Tuning a nanobody against a lasso peptide B2 protein

The target is a bacterial lasso peptide biosynthesis B2 protein, possibly just one domain of it, and the binder is a nanobody of 117 residues.

Target sequence: MDNAMDAPTTPLPMTTKLRIAARVWLSFLRVVLRDPREPLPQFVARLGRVAPQRTERIAPIRLKGAVLRILRLGPWRPTCLANALVLYRLLHEQGDPAELVIGLPLAARDHQAHAWVELDGQDLGPFPGRQHSALARFS

Starting nanobody: QVQLQESGGGLVQAGGSLRLSCKASGITGGIDAMTWYRQAPGKERELVALITEDGRIKTVDSVKGRFTISRDNVQNTVYLEMNNLKPEDTAVYYCNAFDFNTWRAYWGQGTQVTVSS

The site takes in strand residues such as the target's Ile102, Leu104, Leu135 and Phe138, the loop from Leu106 to Ala113, and the helical residues Leu40, Pro41 and Leu81. Residues are numbered sequentially along each chain, with no antibody numbering scheme. Every structure here is predicted, and every verdict on binding is computed from those structures, not measured. Each mutant is built on the current lead, initially the starting nanobody, and compared with it.

1. Arg56 to Asp. In the binder's CDR2, Arg56 hydrogen bonds to the backbone of the target's Leu135. After this mutation, the binder is predicted to show about the same affinity as the current lead, which stays in place. Asp56 makes no steady contact with the target, so the arginine's hydrogen bond seems to be worth little.

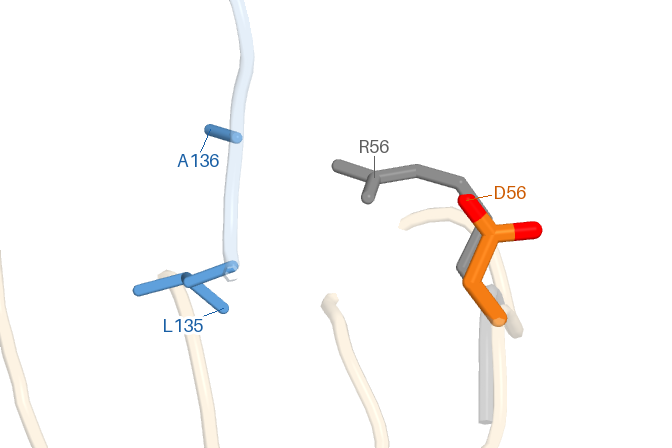
Arg56 to Asp beside Leu135 and Ala136, with the old side chain in gray, the new one in orange and target residues in blue. Dashes in these pictures mark polar contacts in a single prediction; only those that persist from model to model count as bonds in the text.

2. Phe98 to Arg. This CDR3 ring rests against the target's Leu104, Ala113 and Leu135. Once arginine is introduced, the predicted interaction weakens sharply, and the mutant is dropped. The model no longer places the binder with confidence, so there are no new contacts to interpret. Burying a charge among those nonpolar side chains is probably costly, as is losing the ring.

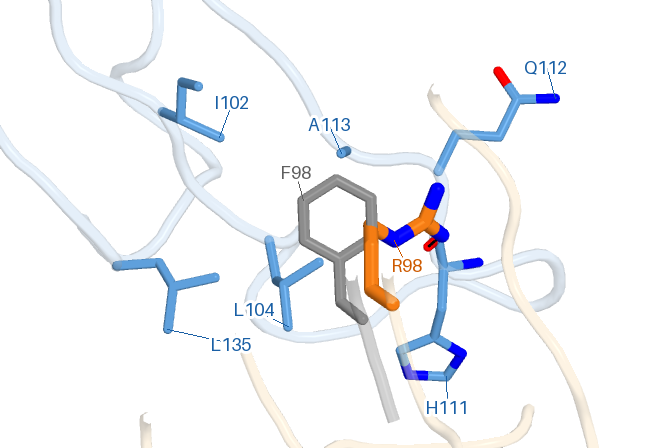
Phe98 to Arg, with the target's Ile102, Leu104, Ala113 and Leu135.

3. Phe100 to Ser. Also in CDR3, Phe100 lies against the target's Leu40, Ile102, Leu135, Ala136 and Phe138. Serine here is expected to lower affinity, and the lead is unchanged. Ser100 only grazes Leu40 and Ile102, although the binder's Phe98 picks up Ile102. A small polar side chain likely leaves this hydrophobic patch unfilled.

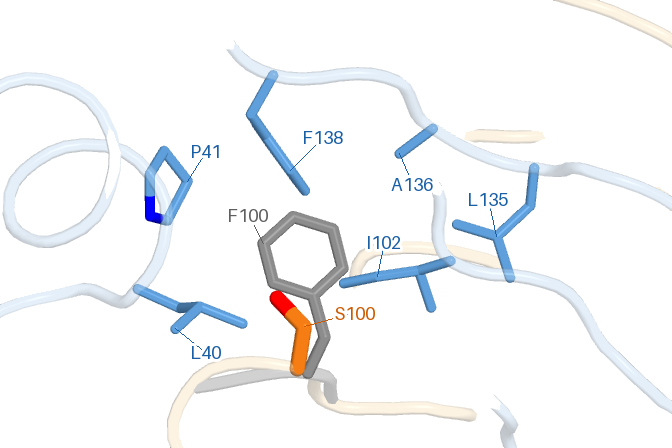
Phe100 to Ser, with the target's Leu40, Ile102, Leu135 and Phe138.

4. Asp32 to Pro. Asp32 sits in CDR1 and has no lasting contact with the target. With proline in its place, predicted affinity is on a par with the current lead, and the mutation is not kept. Pro32 also stays clear of the target. The binder's Phe100 loses touch with the target's Leu40, apparently at little cost.

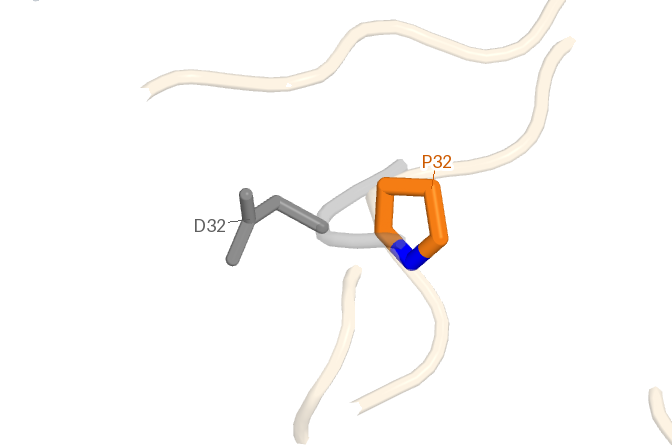
Asp32 to Pro, with no target residue close enough to draw.

5. Phe98 to Ile. The binder's ring against the target's Leu104, Ala113 and Leu135 is exchanged for a branched aliphatic side chain. Once isoleucine is in, the modelled interaction becomes far weaker, and Phe98 stays. As with arginine, no reliable binding pose emerges. Since isoleucine is nonpolar, hydrophobicity alone seems insufficient, and the position probably needs the size and flat shape of the ring.

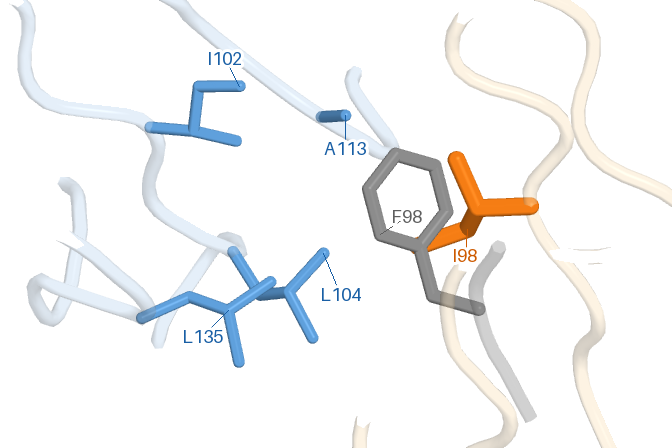
Phe98 to Ile, with the target's Ile102, Leu104, Ala113 and Leu135.

6. Arg56 to Leu. This replaces the CDR2 arginine that hydrogen bonds to the backbone of the target's Leu135. The mutation is expected to raise affinity, and this mutant becomes the current lead. Leu56 packs directly against Leu135. Aspartate also gave up the hydrogen bond and made little difference, so the gain likely comes from the new nonpolar contact.

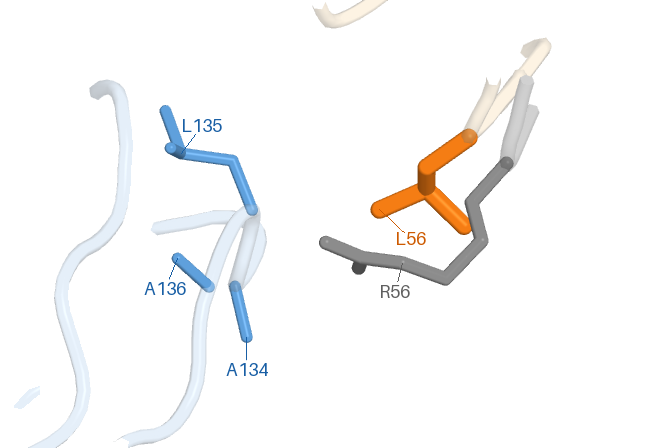
Arg56 to Leu, with the target's Ala134, Leu135 and Ala136.

7. Phe100 to His. In the current lead, the binder's Phe100 touches the target's Ile102, Leu135, Ala136 and Phe138. After the swap, the binder shows a large predicted loss in affinity, so the lead stands. His100 contacts Leu40 and Pro41 instead. Elsewhere, the binder's Trp107 meets the target's His111, while its Tyr37 and Leu56 lose their packing on Pro105 and Leu135, respectively. Like serine, the polar imidazole appears to suit this greasy patch poorly.

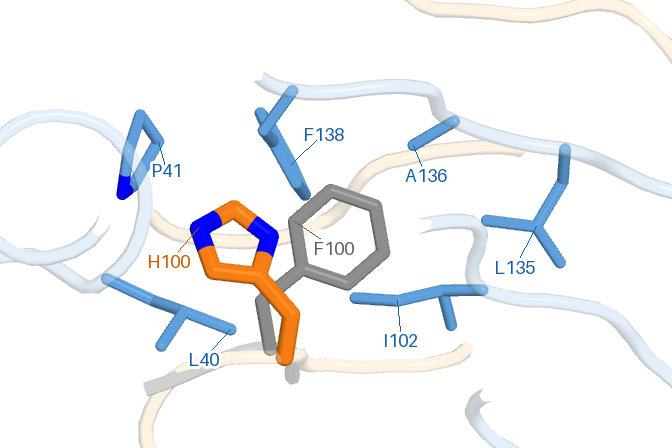
Phe100 to His, with the target's Leu40, Pro41, Ile102 and Phe138.

8. Thr52 to Ile. Thr52, in CDR2, leans on the target's Leu135. With isoleucine introduced, the computed interaction weakens greatly, and the mutation is discarded. Ile52 still touches Leu135, but the binder's Leu56 no longer does. As in the previous mutant, Tyr37 comes off the target's Pro105 and Trp107 gains its His111. The larger side chain may crowd Leu135 and shift the binder, though the contacts do not fully explain so large a drop.

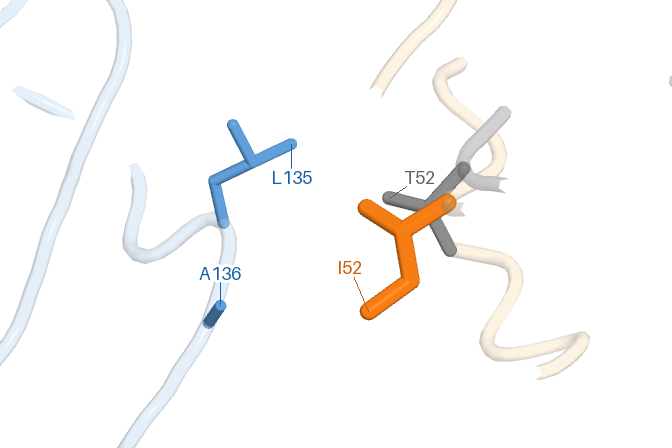
Thr52 to Ile, with the target's Leu135 and Ala136.

9. Glu53 to Ile. The next residue along CDR2 makes no steady contact with the target. This mutation is expected to leave affinity essentially intact, and it is not carried forward. Ile53 does not engage the target either, suggesting that extra hydrophobic surface earns nothing without a partner to pack against.

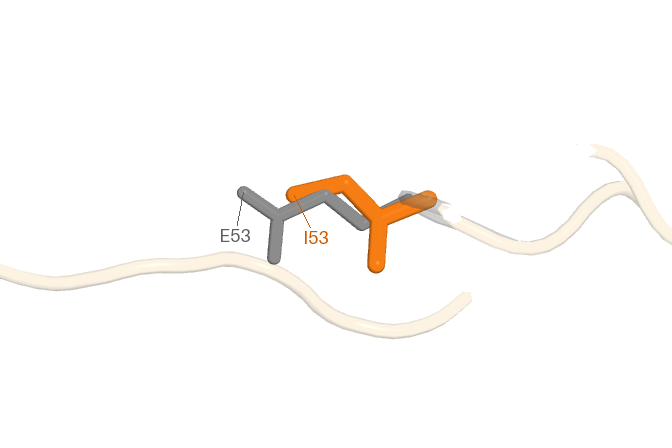
Glu53 to Ile, with no target residue near enough to be shown.

10. Asn101 to Leu. In the current lead, this CDR3 asparagine hydrogen bonds to the target's Arg34. After the mutation, predicted affinity falls far below that of the lead, which keeps Asn101. Leu101 only brushes the target's Pro36, Arg37, Glu38 and Pro39. A leucine side chain cannot hydrogen bond, and this heavily charged stretch probably offers it little in return.

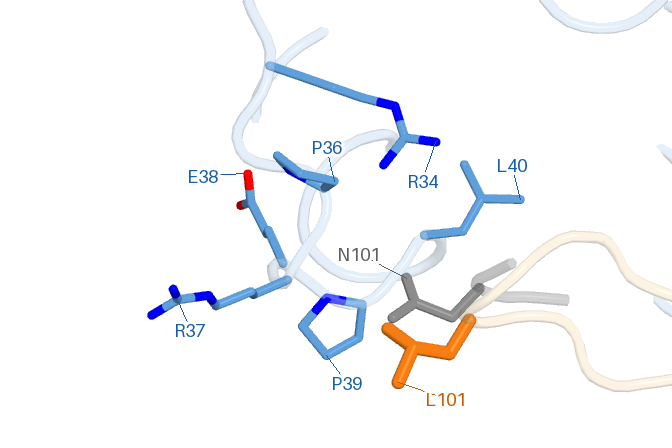
Asn101 to Leu, with the target's Arg34 and residues Pro36 to Leu40.

11. Thr35 to Arg. This small CDR1 residue sits against the target's Leu104. Once arginine takes its place, the predicted interaction weakens drastically, and the lead is unchanged. The prediction cannot settle on a convincing complex. A long, charged side chain likely finds neither room nor a polar partner next to Leu104.

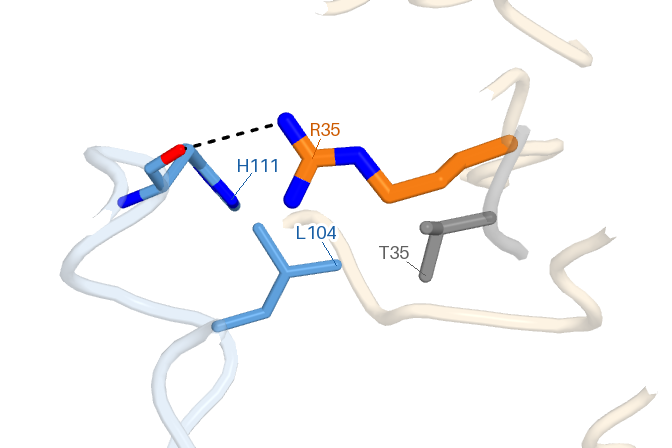
Thr35 to Arg, with the target's Leu104 and His111.

12. Ala33 to Tyr. Nearby in CDR1, the methyl group of Ala33 touches the target's Leu135. Tyrosine here is expected to lower affinity steeply, so the alanine stays. Here too, the binder's placement is uncertain. The simplest inference is that a bulky ring does not fit where the two proteins approach so closely.

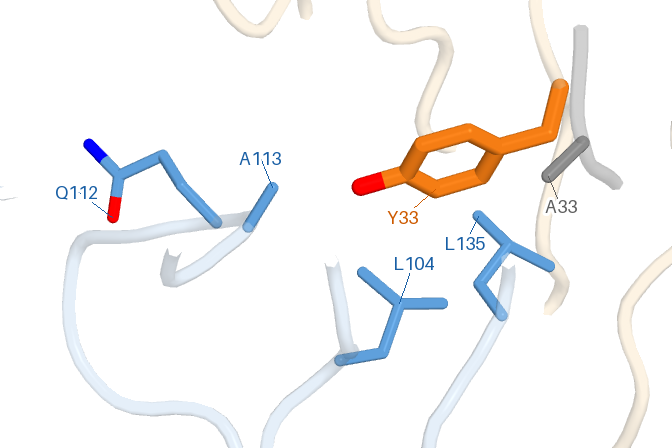
Ala33 to Tyr, with the target's Leu104, Gln112, Ala113 and Leu135.

13. Lys58 to Leu. In the current lead, Lys58 of CDR2 hydrogen bonds to the backbone of the target's Ala134. With leucine there, the binder shows a loss in predicted affinity, and the mutant is set aside. Leu58 barely reaches Ser133 and Ala134, and the binder's Thr35 and Tyr37 lose their packing on the target's Leu104 and Pro105, respectively. Unlike at position 56, leucine seems to give up a hydrogen bond without finding good packing to replace it.

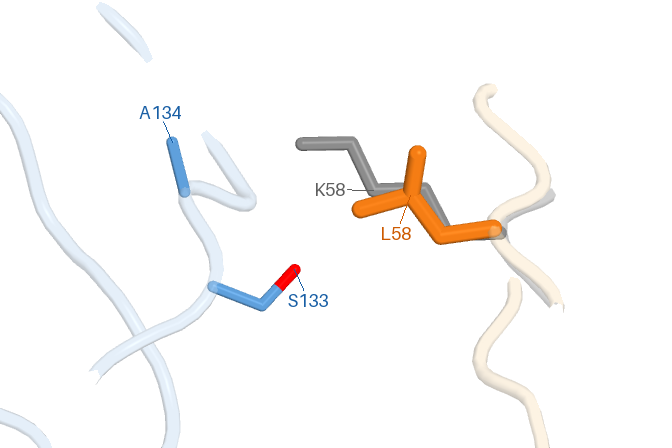
Lys58 to Leu, with the target's Ser133 and Ala134.

14. Ala105 to Met. The binder's Ala105, in CDR3, has no steady contact with the target. Once methionine is introduced, the predicted interaction strengthens, and this mutant takes over as the current lead, with Leu56 retained. Met105 lies against the target's Leu104, Pro105, Gln112 and Ala113. The binder's Phe98 adds a contact with Ile102, while its Tyr37 stops packing on Pro105. The long, flexible side chain likely fills space that alanine left empty.

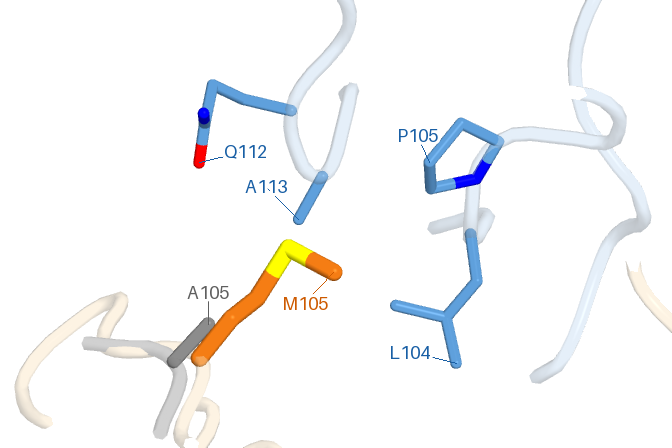
Ala105 to Met, with the target's Leu104, Pro105, Gln112 and Ala113.

15. Leu50 to Phe. In the current lead, this CDR2 leucine packs against the target's Leu135. Phenylalanine is expected to leave affinity about where it is, and Leu50 remains. Phe50 touches both Leu104 and Leu135, and the binder's Tyr37 regains its packing on the target's Pro105. However, Lys58 loses its hydrogen bond to the target's Ala134, so gains and losses may cancel.

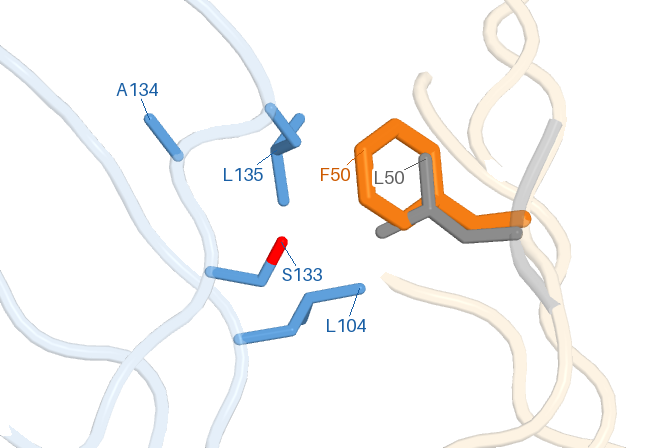
Leu50 to Phe, with the target's Leu104, Ser133, Ala134 and Leu135.

16. Met105 to Ile. The binder's Met105 spans the target's Leu104, Pro105, Gln112 and Ala113. After this mutation, computed affinity drops relative to the current lead, which keeps its methionine. Ile105 holds on to Gln112 and Ala113 but misses Leu104 and Pro105, and the binder's Glu44 loses contact with the target's Ala107. Taken with the alanine result, this suggests that reach matters here.

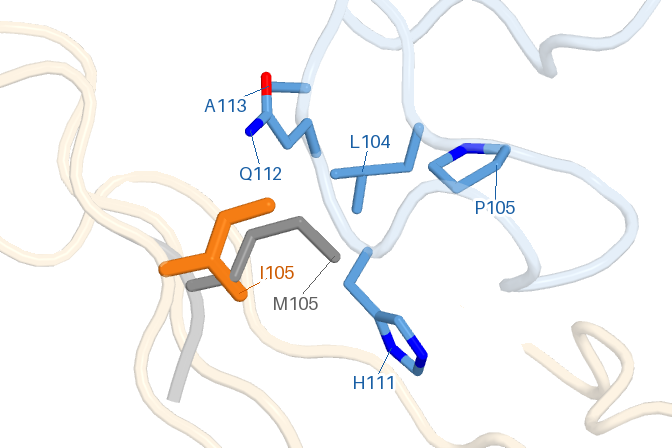
Met105 to Ile, with the target's Leu104, Pro105, Gln112 and Ala113.

17. Phe100 to Met. In the current lead, the binder's Phe100 contacts the target's Leu40, Ile102, Leu135, Ala136 and Phe138. Once methionine is in place, the modelled interaction strengthens, and this mutant becomes the current lead. Met100 packs against Leu40, Pro41 and Phe138. The binder's Trp103 gains the target's Leu40, while its Glu44 loses Ala107. Histidine also reached Leu40 and Pro41, so that shift alone cannot explain the gain. A sizeable nonpolar side chain seems to be what counts, and methionine's flexibility may give a better fit than the ring.

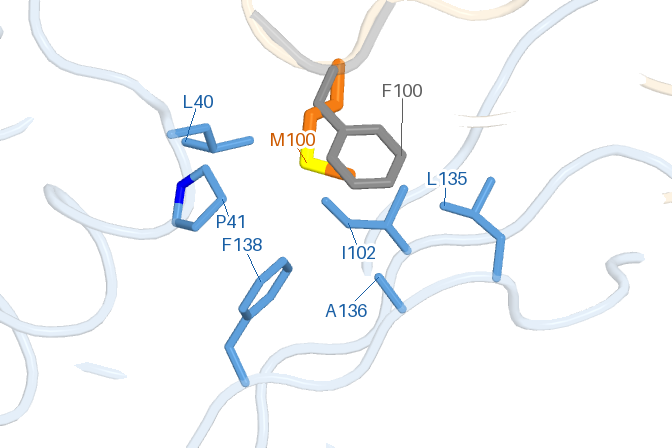
Phe100 to Met, with the target's Leu40, Pro41, Ile102 and Phe138.

The best design overall carries three mutations: Arg56 to Leu, Ala105 to Met and Phe100 to Met. It is predicted to bind far better than the starting nanobody, and its interface is modelled with confidence.

Final nanobody: QVQLQESGGGLVQAGGSLRLSCKASGITGGIDAMTWYRQAPGKERELVALITEDGLIKTVDSVKGRFTISRDNVQNTVYLEMNNLKPEDTAVYYCNAFDMNTWRMYWGQGTQVTVSS

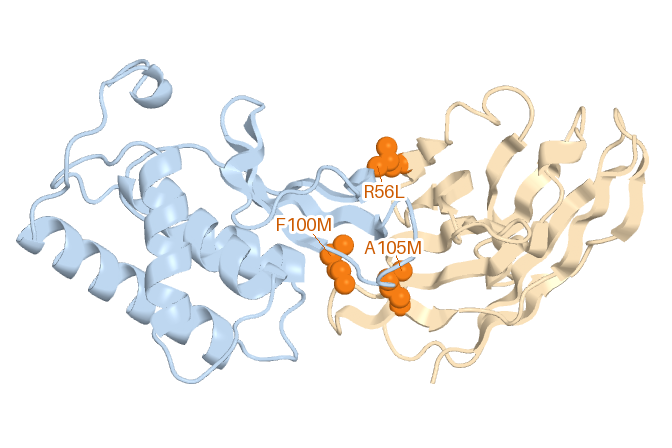
The whole final complex, with the target in pale blue, the binder in pale orange and the side chains that differ from the start as orange spheres.

So what does this target want from a binder? The predictions favor a hydrophobic core built on CDR3. That means the Phe98 ring against the target's Ile102, Leu104, Ala113 and Leu135, a flexible nonpolar side chain at binder position 100 for Leu40, Pro41 and Phe138, and a long one at 105 to reach Leu104 and Pro105. Methionine is the best residue tried at both 100 and 105. In CDR2, leucine at 56 adds packing on the target's Leu135.

Around that core, the predictions favor keeping the binder's hydrogen bonders: Lys58 for the backbone of the target's Ala134, and Asn101, which in the final model bonds to the backbone of Leu40. Other contacts are never tested by mutation. The binder's Trp103 packs among the target's Leu81, Ile102 and His114, its framework residues Tyr37, Arg45 and Leu47 hydrogen bond to the target backbone between Pro105 and Ala108, and its Glu44 forms a salt bridge with Arg109.

The predictions argue against arginine or isoleucine at binder position 98, polar residues at 100, and leucine at 58 or 101. They gain nothing from the changes at 32, 50 and 53, and they favor leaving the small Ala33, Thr35 and Thr52 alone, since each larger replacement tried there brings a heavy predicted loss.